Target, YbjN domain-containing protein from bacteria: MTISAKAFCLLAGLLFGLPAQAWEIGEFRNGMSRSEVQQALKTWNFDQTMPVGNDGLFAYDLPGNPTGRRFLFTFCNDKLVAFDQEIEPDFRHFVTIASNYSNLYGNPLKVIPYTSVVASGEKNLLAMFWRKGSDYLGLKYVLYANSEQLSMTVQVGNNCWQAPR

Starting nanobody, numbered sequentially along the chain: QVQLVESGGGLVQAGDSLRLSCAASGRNFYLDDMGWFRQAPGKERERVASIEWFNGKTDYADSVKGRFTISRDNAKRTLYLQMNTLKPEDTAVYYCAADVFPEGLYWGQGTQVTVSS

Predicted complex (target, then binder):
Amino acid sequence: MTISAKAFCLLAGLLFGLPAQAWEIGEFRNGMSRSEVQQALKTWNFDQTMPVGNDGLFAYDLPGNPTGRRFLFTFCNDKLVAFDQEIEPDFRHFVTIASNYSNLYGNPLKVIPYTSVVASGEKNLLAMFWRKGSDYLGLKYVLYANSEQLSMTVQVGNNCWQAPR
Amino acid sequence: QVQLVESGGGLVQAGDSLRLSCAASGRNFYLDDMGWFRQAPGKERERVASIEWFNGKTDYADSVKGRFTISRDNAKRTLYLQMNTLKPEDTAVYYCAADVFPEGLYWGQGTQVTVSS
Repeated sequence: MTISAKAFCLLAGLLFGLPAQAWEIGEFRNGMSRSEVQQALKTWNFDQTMPVGNDGLFAYDLPGNPTGRRFLFTFCNDKLVAFDQEIEPDFRHFVTIASNYSNLYGNPLKVIPYTSVVASGEKNLLAMFWRKGSDYLGLKYVLYANSEQLSMTVQVGNNCWQAPR
Repeated sequence: QVQLVESGGGLVQAGDSLRLSCAASGRNFYLDDMGWFRQAPGKERERVASIEWFNGKTDYADSVKGRFTISRDNAKRTLYLQMNTLKPEDTAVYYCAADVFPEGLYWGQGTQVTVSS
């Protein structure tokens, strides 16, 4: 008695379940090649794009552009594995986003306070990470001596670096 | 692992210019806060110049403002320090540093700059 290849594929799918969908933000999704990301960026009309070594791509608006966007794309073996975006740094934004992520995804997987002394002086930050299926969602607020930054990240586990656990 | 290698140091006369380079490797070069420090003989290491993550904002120690310029070439993964109008008090070992969250500070080996009067 032989089981058809079609019946076997259906049983394999049912037995293993479908994998959780990896991260997707607008047109950008896990697994895109660099050239696919560059093509998608054409419709966004960023003021500038530039490579970051062989493994990154930075897209940003210049000062005076009201959209004020800054996106960083990071690749592992020519596959998009992480997306970072700068957000207007405001503690209310930080708390609101962290609360929304906690409501959607449960308690943070990890909360990392971090202090350092860089050439401009003290650097103090708090990073929070959540797990959503195979993805890691991150939120990082950084206080420098005379400035601040807020950024969001989404990333998937990969062979180029170790994601937060 | 982040690796930082400085070059461009040497012996120069007061008033001369010199450009230091720091070649960096690692995933998050653009995301890493980078800067230059220096240590003169018998003195503590002091901050010289910095460039912040994402925004590219620069800052300088008062003793070098107007004379030194930090810059970054992301495509080459290289940090620069242009030092103009050098003075004998600028004599030091110059170190490139990167703050790699969450690992901490990484330092280069240093490059000697000697300014004779």

All structures and outcomes here are computational predictions, and none was confirmed by experiment.

## Round 1: D33N+D99N

For D33N+D99N, the predicted binding verdict was strongly unfavorable. The binder's Asp33 (CDR1) and Asp99 (CDR3) had both formed salt bridges with target Lys123. Asp33 had also hydrogen-bonded to the target's Tyr144, and Asp99 to its Tyr114 and Ser116. The variant could not be placed reliably. Asparagine keeps aspartate's shape, so lost charge was a likely cause, though neither position could be singled out.

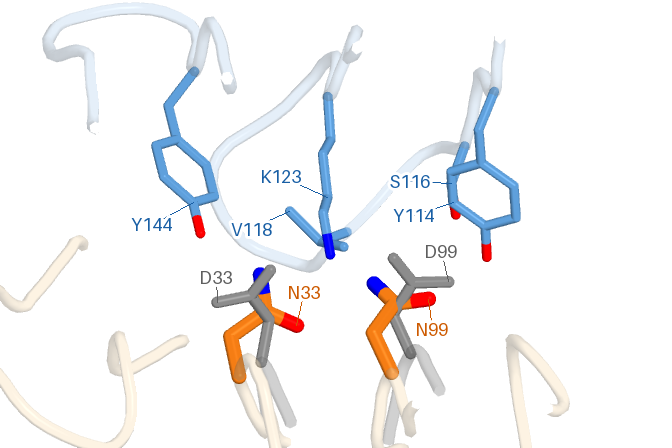
D33N+D99N laid onto the earlier pose near target Tyr114, Lys123 and Tyr144, with old side chains gray, new ones orange and target residues blue. Only one of the repeated predictions is pictured each time, with dashes for its possible hydrogen bonds; some don't hold up in repeat predictions, and the text doesn't count them.

## Round 2: R27L+D99K

With R27L+D99K in place, the binder was predicted to fall far below the running best, still the starting design. Its Arg27 had rested against target Trp161, and again no dependable pose emerged. Lysine at 99 would put a positive charge beside target Lys123, a plausible source of repulsion, although Leu27 may have contributed.

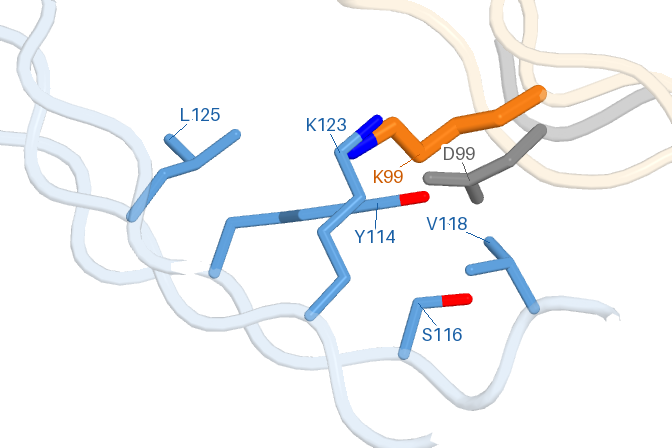
D99K laid onto the earlier pose beside target Tyr114, Ser116 and Lys123.

## Round 3: S50G

In predicted standing, S50G outperformed the running best and was carried forward. Ser50 in CDR2 had lain against target Ala119 and Ser120, hydrogen-bonding to the latter's backbone. Glycine only grazed them, while binder Phe54 gained contact with target Asp84, Gln85 and Ser151. Removing the side chain may have let CDR2 settle more comfortably, even at the cost of a hydrogen bond.

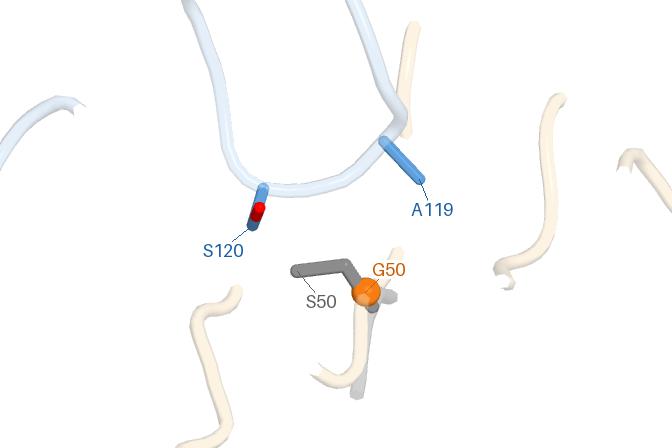
S50G beside target Ala119 and Ser120.

## Round 4: D33Y+F101L

The computed verdict on D33Y+F101L was strongly unfavorable, and the variant had no trustworthy pose. Phe101 in CDR3 had occupied a largely hydrophobic strand surface formed by target Ile112, Tyr114, Leu125, Ala127, Phe129 and Lys140. Leucine offered less area to cover it, while tyrosine at 33 replaced a partner of target Lys123 with a bulky neutral ring. Either could have been responsible.

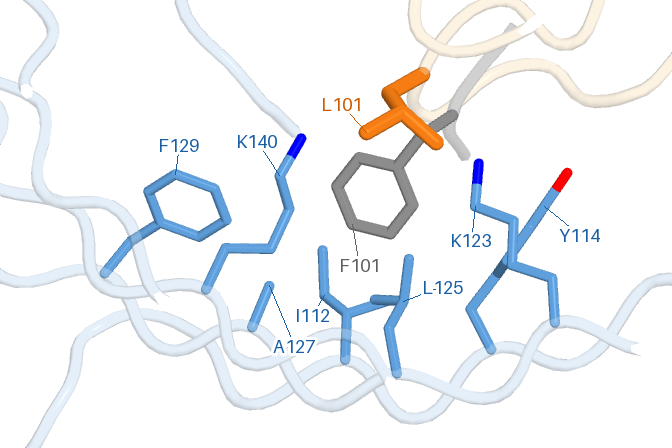
F101L laid onto the earlier pose among target Ile112, Leu125, Ala127 and Phe129.

## Round 5: F29K+E52P

With F29K+E52P, the binder outperformed the running best in prediction, and both substitutions were kept. Phe29 in CDR1 had made no consistent contact. Lys29 formed a salt bridge with the target's Asp84, hydrogen-bonded to its Thr153 and lay against its Ala82, Gln155 and Trp161. In CDR2, Pro52 gave up glutamate's hydrogen bond to target Ser147 and sat against Ser120 and Tyr144.

Binder Asp33 meanwhile left target Lys123 and Tyr144 for Val118. A long, positive side chain reaching an acidic site was an attractive explanation for the gain, but proline's share was not separated.

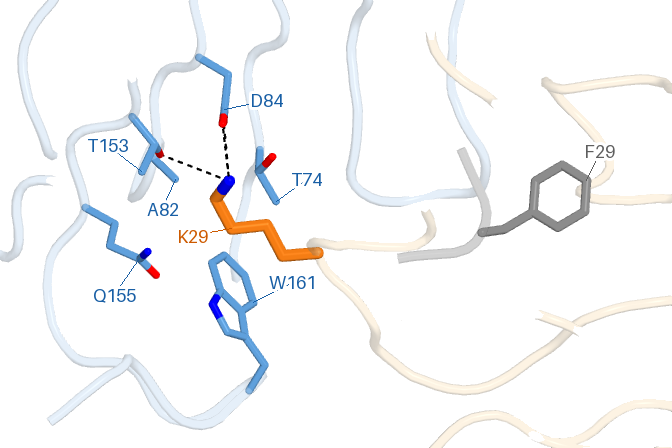
F29K, with the old binder laid onto the new pose, near target Asp84, Thr153, Gln155 and Trp161.

## Round 6: D32E

Set against the running best, D32E roughly matched it in predicted binding and was not adopted. Binder Asp32 had formed salt bridges with target Lys123 and Lys140, and glutamate preserved them, though it no longer packed against Lys123. Charge seemed to matter more than length, perhaps because flexible lysines can adjust.

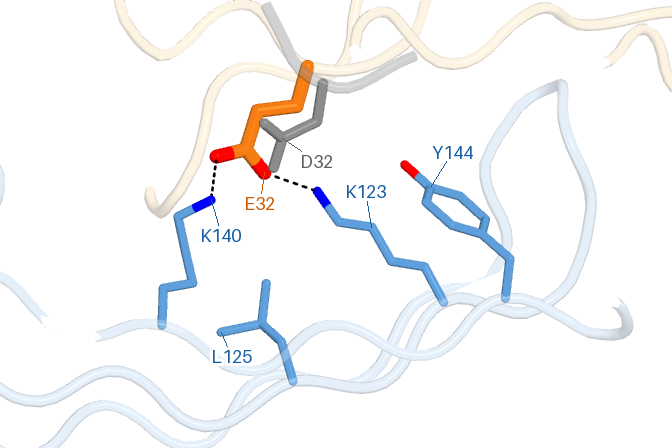
D32E beside target Lys123 and Lys140.

## Round 7: G50R+F54R

For G50R+F54R, the modelled verdict was strongly unfavorable. Binder Gly50 had by now acquired a backbone-to-backbone hydrogen bond with target Ala119, which arginine replaced with packing against Val118 and Ala119. Binder Phe54 had touched target Gln149 and bonded through its backbone to Arg70. Arg54 formed a salt bridge with target Glu86 but also approached the positive Arg70. Crowding at 50, repulsion at 54 or both may have outweighed the new pairing.

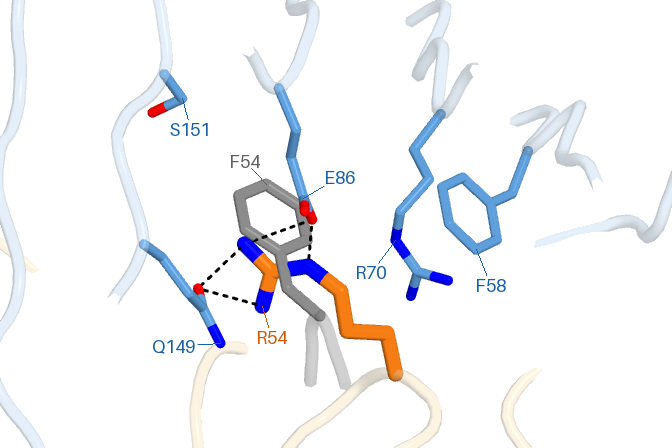
F54R near target Phe58, Arg70 and Glu86.

## Round 8: K29F+G50S

With K29F+G50S restoring two starting residues, the binder was predicted to underperform the running best by a wide margin. Phe29 touched target Thr74 but could not reproduce lysine's bonds to Asp84 and Thr153. Ser50 regained its bond to target Ser120 in place of the backbone link to Ala119. Pro52 remained, so it evidently could not sustain the earlier gains alone.

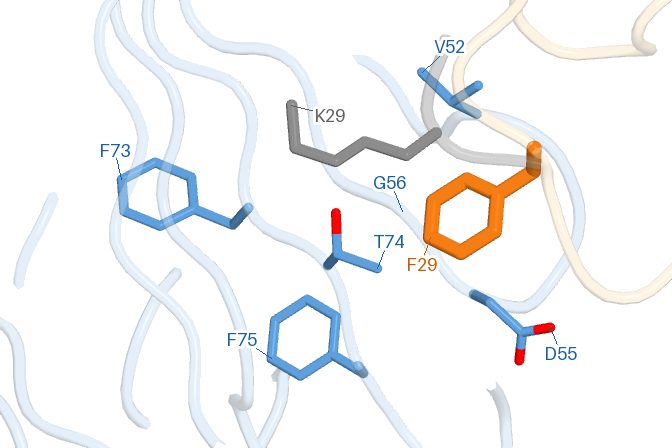
K29F, with the old binder laid onto the new pose, near target Phe73, Thr74 and Phe75.

## Round 9: G50Q+G104A

The predicted standing of G50Q+G104A was far below the running best. Gln50 lay along the target loop from Val118 to Ser120 and hydrogen-bonded to Ser120, but lost the backbone bond to Ala119. Binder Asp33 also lost its hold on Val118 and Ala119. Position 104 in CDR3 only brushed target Tyr114 before and after, so bulk at 50 was the likelier cause, though alanine could have altered CDR3's shape.

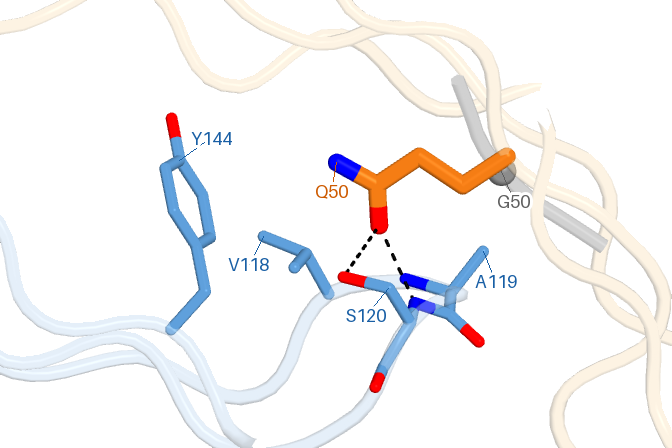
G50Q beside target Val118, Ala119 and Ser120.

## Round 10: D33N+F54R

The predicted verdict on D33N+F54R was strongly unfavorable. Asn33 kept a hydrogen bond to target Ser120 but lost aspartate's bonds to the backbone of Ala119 and Ser120, an arrangement that suits a carboxylate. Arg54 paired with target Asp84 and Glu86, while binder Lys29 lost its bonds to Asp84 and Thr153. A looser grip on the loop and competition for Asp84 were both plausible costs.

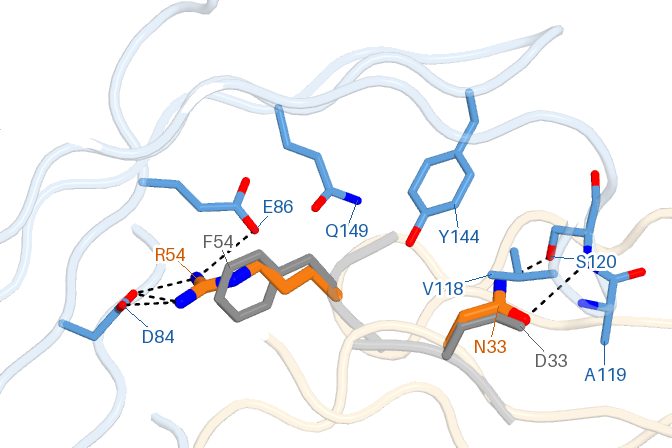
D33N+F54R with target Asp84, Glu86, Ala119 and Ser120.

## Round 11: R27Y+F54R

With R27Y+F54R in place, the binder was predicted to outperform the running best, and both substitutions were carried forward. Arg27 had touched target Cys160, whereas Tyr27 rested against Gly53. Arg54 kept the backbone bond to target Arg70, lay against Leu72 and formed a salt bridge with Glu86. Binder Lys29 retained target Asp84 and added a hydrogen bond to Gln155, although binder Trp53 lost contact with Val52, Phe58 and Leu72.

Arg54 was therefore compatible with a better design, perhaps because it and Lys29 each had their own acid. Its earlier companions, G50R and D33N, became more suspect, but the gain could not be divided between Tyr27 and Arg54.

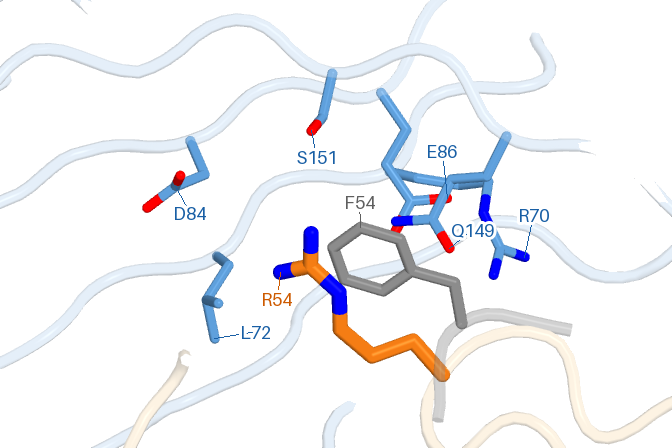
F54R near target Arg70, Leu72, Asp84 and Glu86.

## Round 12: F101I

Against the running best, F101I stood far lower in predicted binding. Phe101 had spanned target Ile112, Leu125, Ala127, Phe129, Lys140 and Pro164, whereas isoleucine reached only Leu125. This lone substitution suggested that hydrophobicity was insufficient and that the site favored the reach and flat face of the ring.

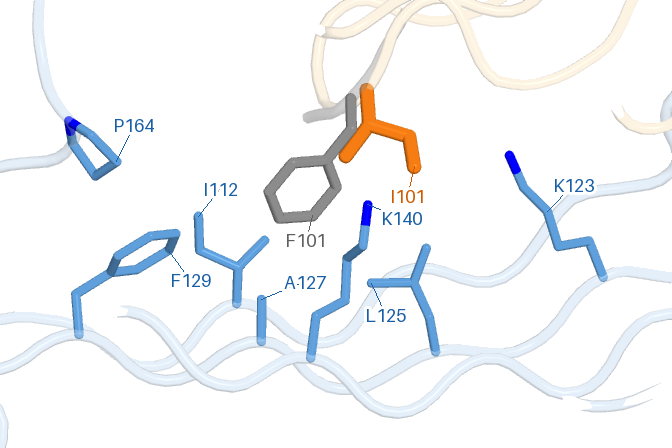
F101I among target Ile112, Leu125, Phe129 and Pro164.

## Round 13: Y30K+D59A

For Y30K+D59A, the computed verdict was unfavorable. Tyr30 in CDR1 had hydrogen-bonded to target Gln155 and leaned on Trp161 and Pro164; lysine kept only Trp161. Ala59 in CDR2 still touched target Ser120 but lacked aspartate's hydrogen bond to Asn146. Each substitution removed a polar contact, and the cost may have been shared.

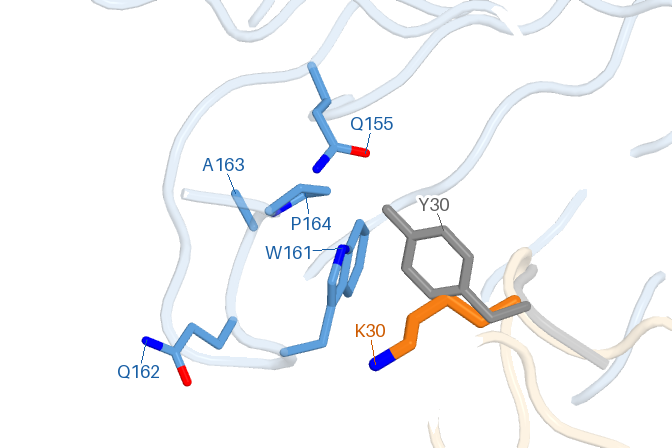
Y30K beside target Gln155, Trp161 and Pro164.

## Round 14: F101S

With F101S, the modelled binder greatly underperformed the running best. Serine hydrogen-bonded to target Lys123 but surrendered all the ring's packing. A small polar group apparently could not compensate for leaving the hydrophobic surface uncovered.

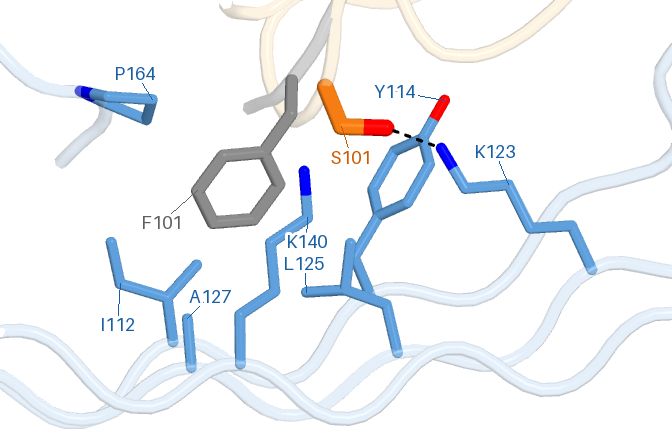
F101S near target Ile112, Lys123 and Leu125.

## Round 15: R54Q+F101D

The substitution set R54Q+F101D stood below the running best in prediction. Gln54 kept the backbone bond to target Arg70 and touched Gln149 but lost the salt bridge to Glu86. Asp101 lay against target Tyr114 and Leu125 and paired with Lys123 and Lys140. Those charges may have partly offset the missing ring, since the decline was milder than with isoleucine or serine, although the change at 54 clouded the comparison.

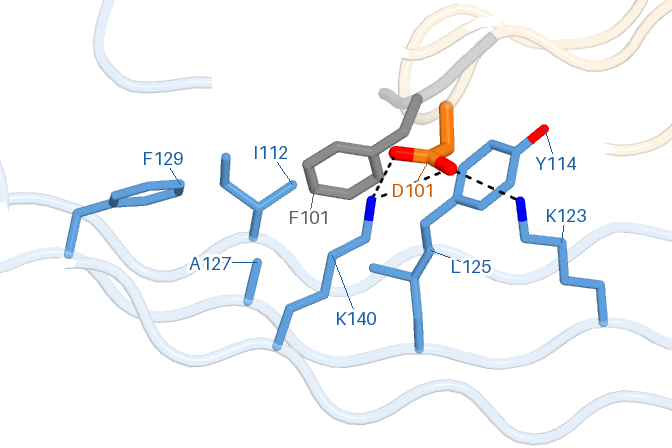
F101D near target Tyr114, Lys123, Leu125 and Lys140.

## Round 16: F101I+P102W

The predicted verdict on F101I+P102W was strongly unfavorable. Ile101 reached only target Leu125 and Lys140. Trp102 kept proline's contacts with target Ile112 and Pro164 and extended to Ala127 and Phe129, while binder Asp32 lost its salt bridge to Lys140. Together the new side chains touched the same residues as Phe101 had, yet a neighboring ring apparently could not reproduce its fit.

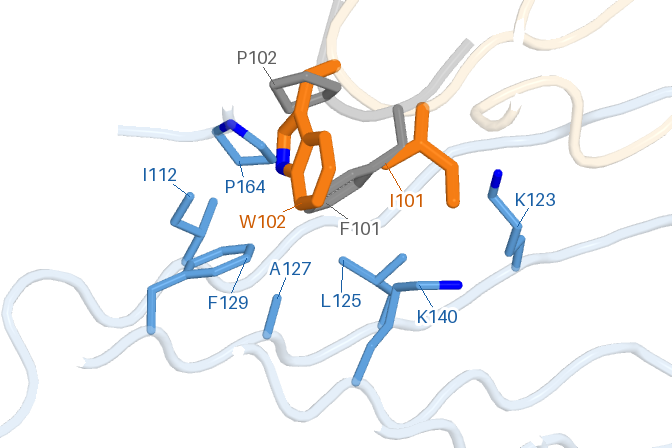
F101I+P102W among target Ile112, Leu125, Ala127, Phe129 and Pro164.

## What the target wants from a binder

The best design came from round 11, carried R27Y+F29K+S50G+E52P+F54R, and was predicted to bind far better than the start, with a confidently modelled interface.

Final sequence: QVQLVESGGGLVQAGDSLRLSCAASGYNKYLDDMGWFRQAPGKERERVAGIPWRNGKTDYADSVKGRFTISRDNAKRTLYLQMNTLKPEDTAVYYCAADVFPEGLYWGQGTQVTVSS

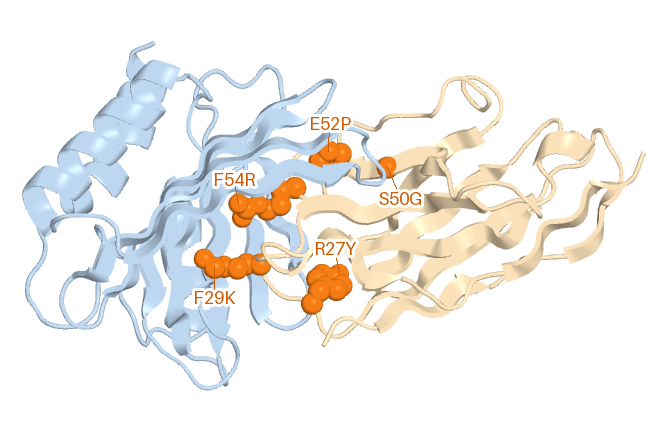
The final complex, with the target pale blue, the binder pale orange and side chains that differ from the start as orange spheres.

The predictions favored phenylalanine at binder position 101, covering the hydrophobic strands around target Leu125 and Phe129. Beside it they favored acidic side chains at 32 and 99 facing target Lys123, with either aspartate or glutamate at 32 also reaching Lys140. The target loop from Val118 to Ser120 was best met by glycine at 50, leaving room for a backbone bond, and by aspartate at 33.

Target Asp84 and Glu86 were best served by separate positive partners, Lys29 and Arg54, with binder Tyr30 supplying a ring and a hydroxyl near target Trp161 and Gln155. Tyr27 and Pro52 accompanied gains, but only the preferences at 32, 50 and 101 were tested singly.

The predictions argued against replacing the ring at 101, adding a side chain at 50 and, less directly, removing the negative charges at 33 and 99. New contacts seldom repaid the loss of these features.